# Fitting a nanobody to a C40 family peptidase

The nanobody covers a patch of a Bacillota C40 family peptidase where helix, strands and loops meet, and where nonpolar side chains lie beside polar groups. Every structure and outcome here comes from computation, and nothing has been measured at the bench.

Target sequence: MGVPYVWGGTAPDGWDCSGYTQYVMKENGITIPRTAVEQYNTGTAVNKTDLKAGDLVFFTTYKPGASHVGFYMGDGKFIHASSAAKEVTINSLSEDYYTQHYIGARRYIQ

Starting nanobody: QVQLVESGGGLVQPGRSLRLSCAASGYILFIALTAWYRQAPGKQRELVASILLYDITNYADSVKGRFTISRDNGKNTVYLQMNSLKPEDTAVYYCNVRAGDYWGQGTQVTVSS

Structure prediction before any mutation:
Amino acid sequence: MGVPYVWGGTAPDGWDCSGYTQYVMKENGITIPRTAVEQYNTGTAVNKTDLKAGDLVFFTTYKPGASHVGFYMGDGKFIHASSAAKEVTINSLSEDYYTQHYIGARRYIQ
Amino acid sequence: QVQLVESGGGLVQPGRSLRLSCAASGYILFIALTAWYRQAPGKQRELVASILLYDITNYADSVKGRFTISRDNGKNTVYLQMNSLKPEDTAVYYCNVRAGDYWGQGTQVTVSS
């Protein structure tokens, strides 16, 4: 999408993707934890059928557990910081990879 | 490069409505605090309405109950529905994205009999 990947990270637990979600939430006045694992463990669980734009969606990628995170945008799409693409990008939850690797969603709204 | 394009302004009589649109390219409005500001001749630019993630909204007291900010993420567009317009609402209306401080060129709203 045209939004540059302003910050890269070297942390093995995927802090770049979760750093992006933390940054976006902070700019919207919402405090969430730094790491994907903590974001997954702290937010209110949301069933996939109940997703709303702004919910965090989590995946297992390079290691077991919540190793990747993005924002659900509606219409089956999510936005995330992709270290492979080195940018913020949009993908569909219906893509085979993301369907197979999806582990859950969390909501941080009050 | 980020572009914000406002549209929907015009000349209307008091008591009428207008809907302003702010269409974005090169940026995803969903993830940003997005706001409408206005500037009347000889006055400082003032915040009118803002919208956050989860559609949390805020309004200036002078427009509460008359104006509604909303967002269509599929069209990457933020709207300002302006009802019961008054001559005091006459201004250039600007769309703003707080992250990166991006501004549109503005759209003129004139409320006059």

Residues are numbered sequentially along each chain, not by an antibody scheme. Each step mutates the parent, meaning the best design so far.

## Step 1: I31F/R98D

Binder Ile31, in CDR1, rests against target Tyr20, Val24 and Ile79, and its backbone hydrogen-bonds to target Asn28. Arg98, in CDR3, grazes target Glu27. What follows from a ring at 31 and a reversed charge at 98?

Prediction: The pair is computed to be unfavorable, and no reliable pose emerges. Crowding at 31 or repulsion from target Glu27 could be responsible.

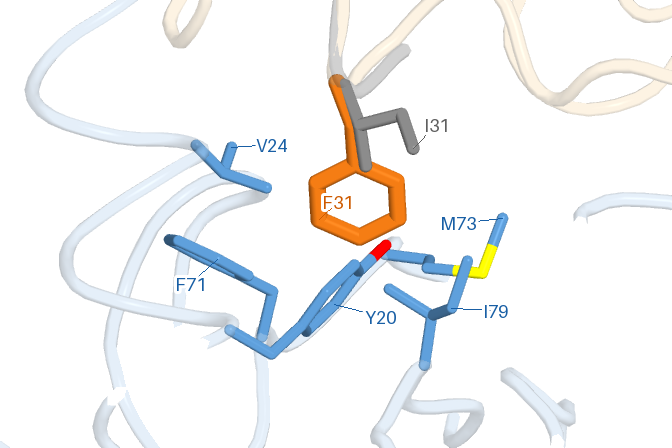
I31F on the parent's pose near target Tyr20, Val24 and Ile79, with the old side chain gray, the new one orange and target residues blue. Each close-up shows one of several predicted models, with close polar atoms joined by dashes; the discussion ignores those that don't recur across predictions.

## Step 2: I28M/Y54F

Binder Ile28, in CDR1, touches target Met1 and Ile79. Tyr54, in CDR2, contacts target Ile30, Gly54, Arg107 and Ile109 and hydrogen-bonds to the target backbone at Gly54 and Tyr108. What if 28 becomes more flexible and 54 loses its hydroxyl?

Prediction: The modelled interaction gets weaker, leaving the binder's placement uncertain. Lost hydrogen bonds are one possible cause.

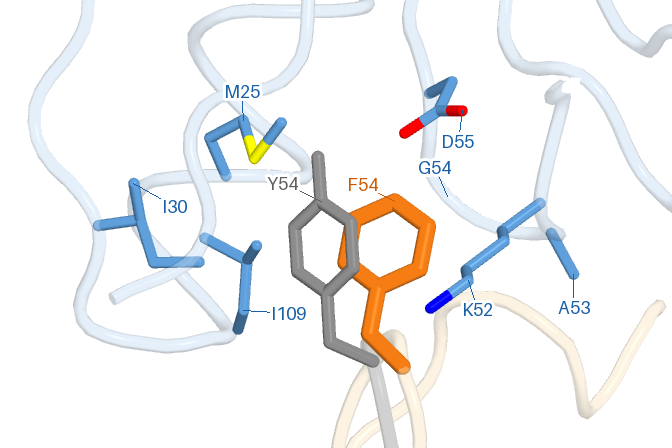
Y54F on the parent's pose, beside target Ile30, Gly54 and Ile109.

## Step 3: G26T/Y54Q

Binder Gly26, in CDR1, only brushes target Gly2, while binder Tyr54 both packs and hydrogen-bonds around target Gly54. How do threonine and glutamine compare?

Prediction: The calculation disfavors them and settles on no clear pose. Glutamine can hydrogen-bond but may lack the ring's reach and packing surface; threonine may also constrain CDR1.

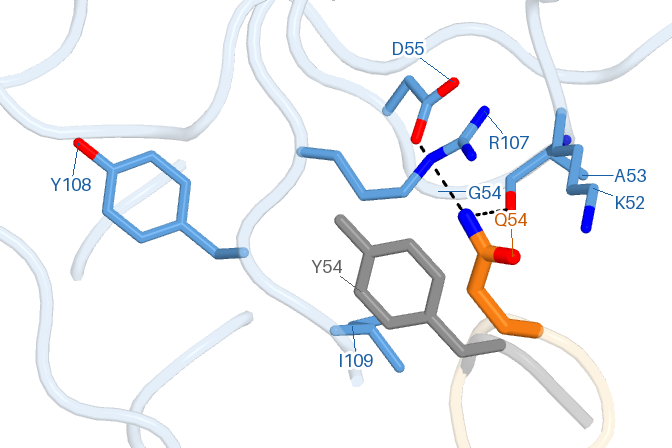
Y54Q near target Gly54, Arg107 and Tyr108.

## Step 4: I28L

Binder Ile28 lies against target Met1 and Ile79. Does moving its side-chain branch matter?

Prediction: The mutation is predicted to be neutral, so the parent stays. Leu28 keeps target Ile79 and trades Met1 for Trp7, while binder Ile31 loses its contact with target Ile79. The gains and losses appear to balance.

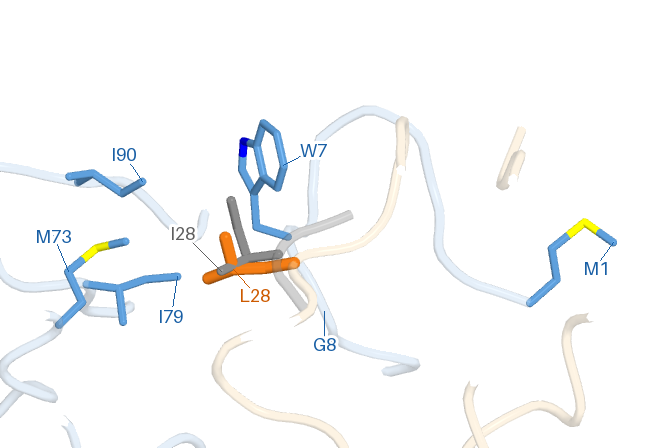
I28L among target Met1, Trp7 and Ile79.

## Step 5: L53W

Binder Leu53, in CDR2, sits among target Met25, Asn28, Gly54 and Phe71, with a backbone hydrogen bond to that asparagine. What does the larger tryptophan do here?

Prediction: It is predicted to be deleterious, and the complex is no longer well defined. This site probably has too little room for an indole ring.

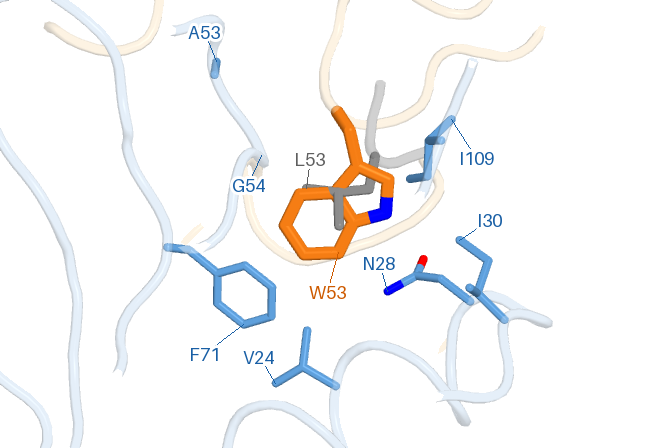
L53W with target Asn28, Gly54 and Phe71.

## Step 6: I28P/F30M

In CDR1, Ile28 meets target Met1 and Ile79, and Phe30 covers target Ala53, Gly54, Met73 and Ile79. How do a rigid proline and a flexible methionine fare?

Prediction: Together they are disfavored by the calculation, which cannot place the binder with confidence. A changed loop shape or altered packing might explain it.

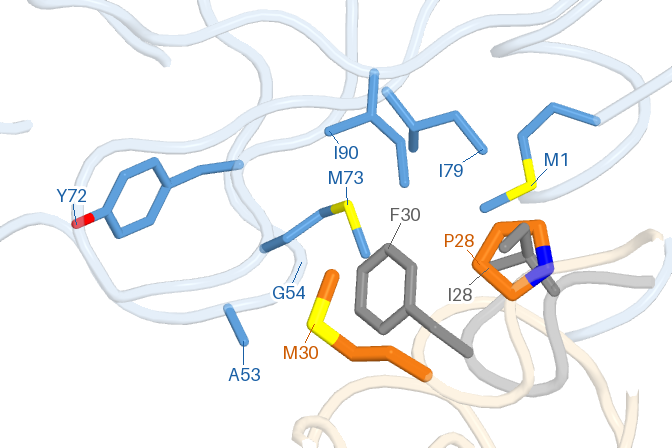
I28P/F30M near target Ala53, Met73 and Ile79.

## Step 7: F30I/A32N/L53N/R98K

Binder Phe30 contacts the patch around target Met73, and binder Leu53 the one around target Phe71. Binder Ala32 and Arg98 skim target Asn28 and Glu27, respectively. What happens when all four change?

Prediction: The set is computed to be unfavorable, with no dependable pose. Putting polar asparagine into the largely nonpolar site of binder Leu53 is a plausible cost, though it is not isolated.

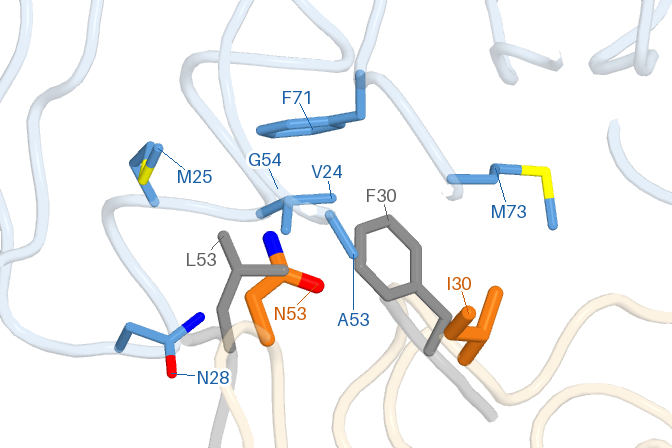
F30I/L53N beside target Met25, Phe71 and Met73.

## Step 8: Y54I

Binder Tyr54 lies along target Ile30, Arg107 and Ile109 and bonds to the target backbone. What does a compact aliphatic residue offer instead?

Prediction: The modelled interaction weakens and the pose becomes doubtful. Isoleucine's side chain cannot hydrogen-bond, and its branch near the backbone may fit poorly.

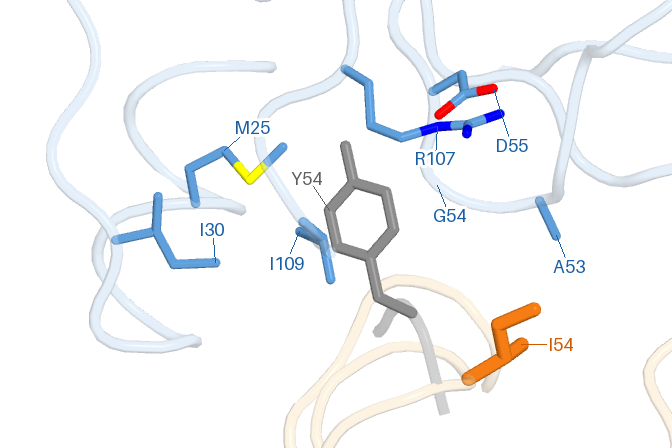
Y54I near target Ile30, Arg107 and Ile109.

## Step 9: G26V/L52G/L53F/Y54M

Binder Gly26 grazes target Gly2. In CDR2, Leu52 touches target Asn28, Leu53 reaches target Met25 and Phe71, and Tyr54 bonds to the target backbone. How does replacing them together turn out?

Prediction: The combination is predicted to be deleterious, and no convincing complex forms. Glycine may loosen CDR2, or phenylalanine may crowd position 53; the effects cannot be separated.

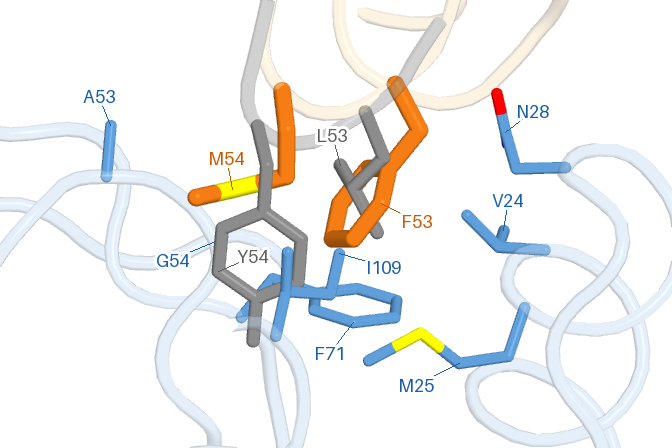
L53F/Y54M with target Met25, Phe71 and Ile109.

## Step 10: I28P/F30M/L52T/D101K

Binder Ile28 and Phe30 share target Ile79, binder Leu52 touches target Asn28, and Asp101 in CDR3 has no steady partner. What do the mutations of step 6 do alongside L52T/D101K?

Prediction: The result is computed to be neutral, and the parent is kept. Pro28 contacts target Met73 and Ile79, Met30 target Ala53 and Met73, and Thr52 target Asn28; Lys101 stays free. New hydrogen bonds link the binder's Leu33 backbone to target Asn28 and binder Arg98 to target Tyr23. L52T/D101K apparently offsets the other pair, perhaps through these bonds.

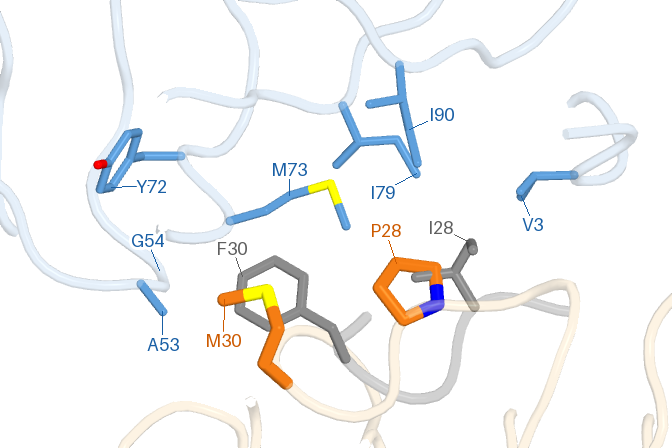
I28P/F30M beside target Ala53, Met73 and Ile79.

## Step 11: F30Y/Y54R

Binder Phe30 rests on target Met73 and Ile79, and binder Tyr54 adjoins target Arg107. What comes of adding a hydroxyl at 30 and a positive charge at 54?

Prediction: The calculation disfavors the pair and leaves the pose unresolved. The hydroxyl may suit a nonpolar patch poorly, and arginine may be repelled by target Arg107.

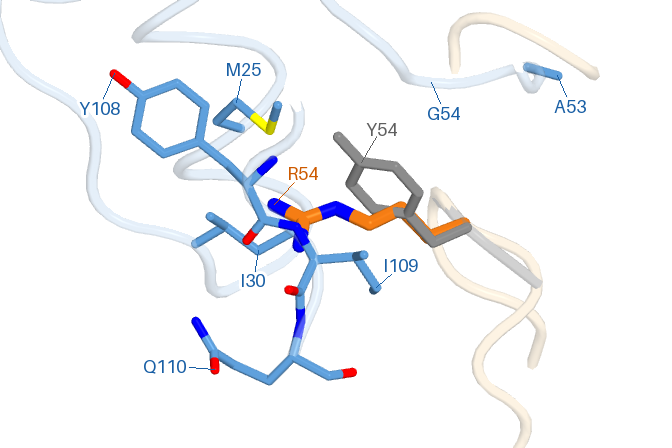
Y54R on the parent's pose, near target Ile30, Tyr108 and Ile109.

## Step 12: Y54F

Binder Tyr54 hydrogen-bonds to the backbone of target Gly54 and Tyr108. What if only its hydroxyl is removed?

Prediction: That alone is computed to be unfavorable, with no trustworthy pose. In this parent, a ring at 54 seems to depend on its polar anchor.

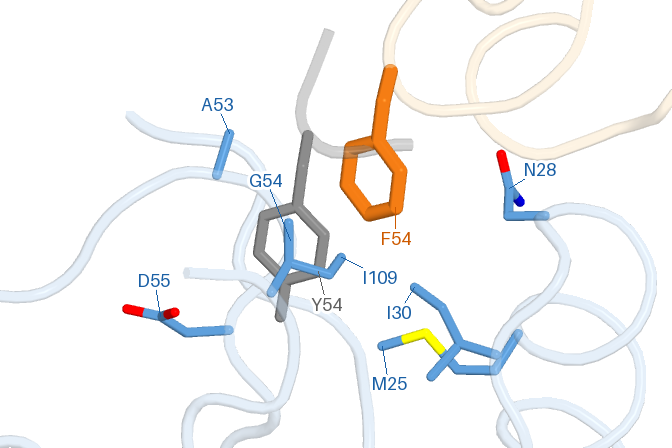
Y54F among target Ile30, Gly54 and Ile109.

## Step 13: F30V

Binder Phe30 spreads across target Ala53, Gly54, Met73 and Ile79. What is the effect of shrinking it to valine?

Prediction: The mutation is predicted to be beneficial and enters the parent. Val30 only brushes target Ala53 and Met73, but binder Ile31, Leu33 and Ala99 gain contacts with target Phe71, Asn28 and Tyr23, respectively. Removing the ring probably lets other residues settle closer.

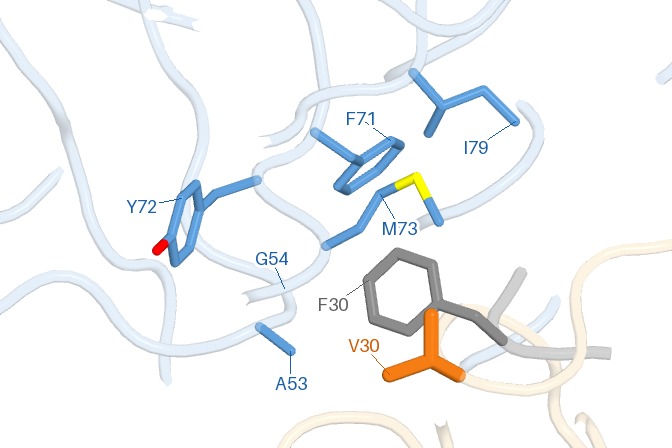
F30V near target Ala53, Phe71 and Met73.

## Step 14: Y27I/L33P/A99R/D101K

In CDR1, Tyr27 touches target Val3, while Leu33 contacts target Glu27 and Asn28, with a backbone hydrogen bond to the latter. In CDR3, Ala99 meets target Tyr23 and Glu27, and Asp101 has no lasting contact. How does a stiffer CDR1 with a more positive CDR3 fare?

Prediction: The modelled interaction gets stronger, and all four mutations are carried forward. The pose shifts. Pro33 keeps both packing partners without the hydrogen bond, Arg99 hydrogen-bonds to the backbone of target Glu27, and Ile27 and Lys101 make no steady contact. Binder Tyr54 picks up target Ile30, and binder Arg98 hydrogen-bonds to target Tyr23. Positive charge near target Glu27 may help, but no single mutation can take the credit.

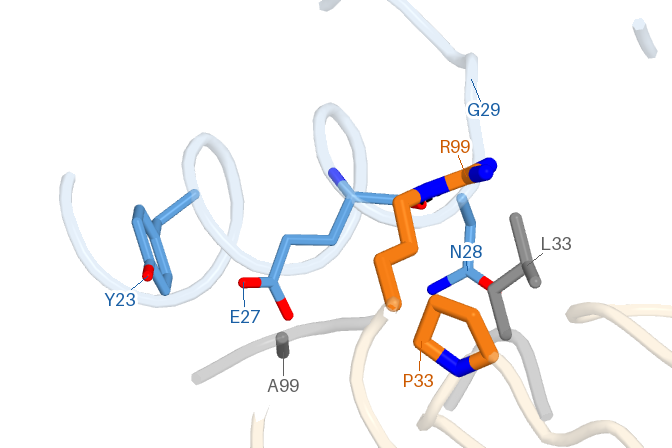
L33P/A99R beside target Tyr23, Glu27 and Asn28.

## Step 15: G26D/Y54L

Binder Gly26 now has no steady contact. Binder Tyr54 lies against target Ile30, Gly54, Arg107 and Tyr108, still bonding to the target backbone. What do aspartate and leucine bring?

Prediction: The pair is favored by the calculation and joins the parent. Asp26 grazes target Pro4, and Leu54 packs against target Lys52, Gly54 and Arg107 without tyrosine's hydrogen bonds. The contacts do not readily explain the gain. Leucine's shape or the shifted pose may allow what phenylalanine and isoleucine did not, and G26D may contribute.

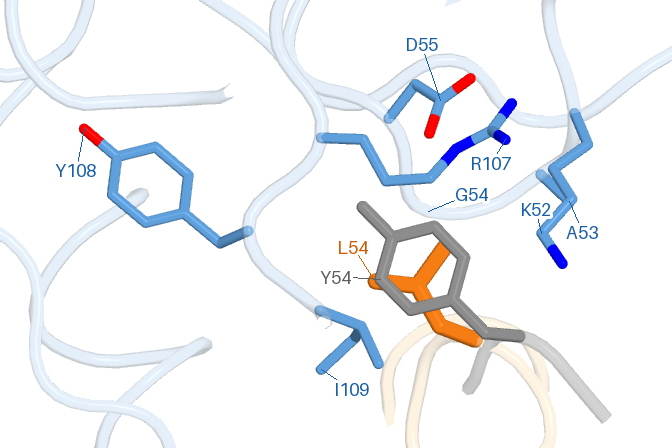
Y54L with target Lys52, Gly54 and Arg107.

## Step 16: P33A/L53F/L54I/R98H

Binder Pro33 touches target Glu27, and binder Leu53 and Leu54 both meet target Gly54. Binder Arg98 packs against target Trp7, hydrogen-bonds to target Tyr23 and forms a salt bridge with target Glu27. What follows from exchanging all four?

Prediction: The set is predicted to be strongly deleterious, with no credible pose, so the parent stays. Histidine, shorter and mostly uncharged, probably loses the salt bridge, and the reshaped CDR2 side chains may fit badly. Their individual shares are unknown.

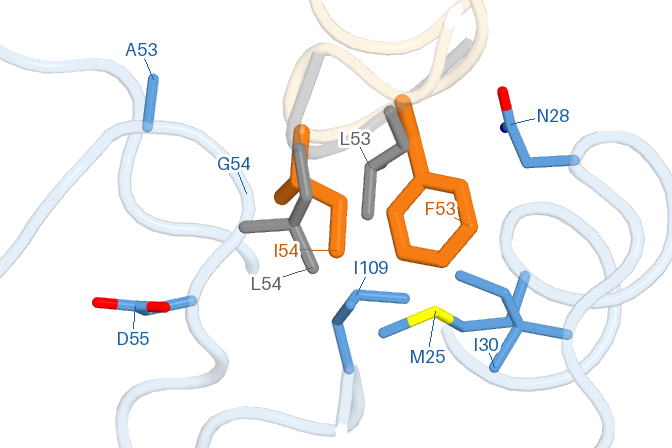
L53F/L54I on the parent's pose, near target Met25, Asn28 and Gly54.

## Step 17: D26S

Binder Asp26 makes only glancing contact with target Pro4. Does an uncharged serine behave differently?

Prediction: The change is computed to be neutral, and Asp26 is retained. Ser26 lightly touches target Tyr5 and Val6, and the result suggests that charge matters little here.

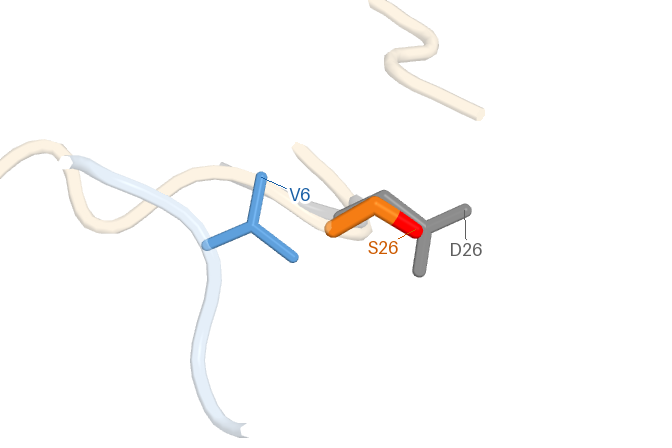
D26S beside target Val6.

## The resulting design: G26D/Y27I/F30V/L33P/Y54L/A99R/D101K

The best design comes from step 15 and includes the mutations of steps 13 and 14. It is computed to be far more favorable than the start, with moderate confidence in its interface.

Final nanobody: QVQLVESGGGLVQPGRSLRLSCAASDIILVIAPTAWYRQAPGKQRELVASILLLDITNYADSVKGRFTISRDNGKNTVYLQMNSLKPEDTAVYYCNVRRGKYWGQGTQVTVSS

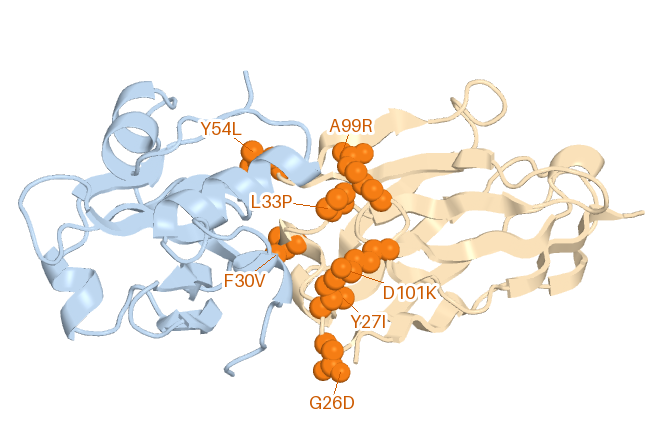
The whole final complex, with the target pale blue, the binder pale orange and side chains that differ from the start as orange spheres.

## What this target wants from a binder

The predictions favor an aliphatic core. Binder Ile31 and Leu53 cover target Val24, Met25, Phe71 and Ile79 between them, and both hydrogen-bond through their backbones to target Asn28. Beside this core, the favored design engages target Glu27 with binder Pro33, Arg98 and Arg99, and Arg98 also reaches target Trp7 and Tyr23.

At binder position 30, valine is favored over phenylalanine, the only gain traced to a single mutation. Position 54 appears to depend on context: tyrosine is preferred to phenylalanine or isoleucine in the starting design, while leucine serves in the final one. Positions 26 and 28 tolerate modest swaps.

The predictions argue against tryptophan at binder position 53. Less firmly, because the mutations come in groups, they also argue against phenylalanine at 31 or 53, asparagine at 53, and giving up the arginine at 98.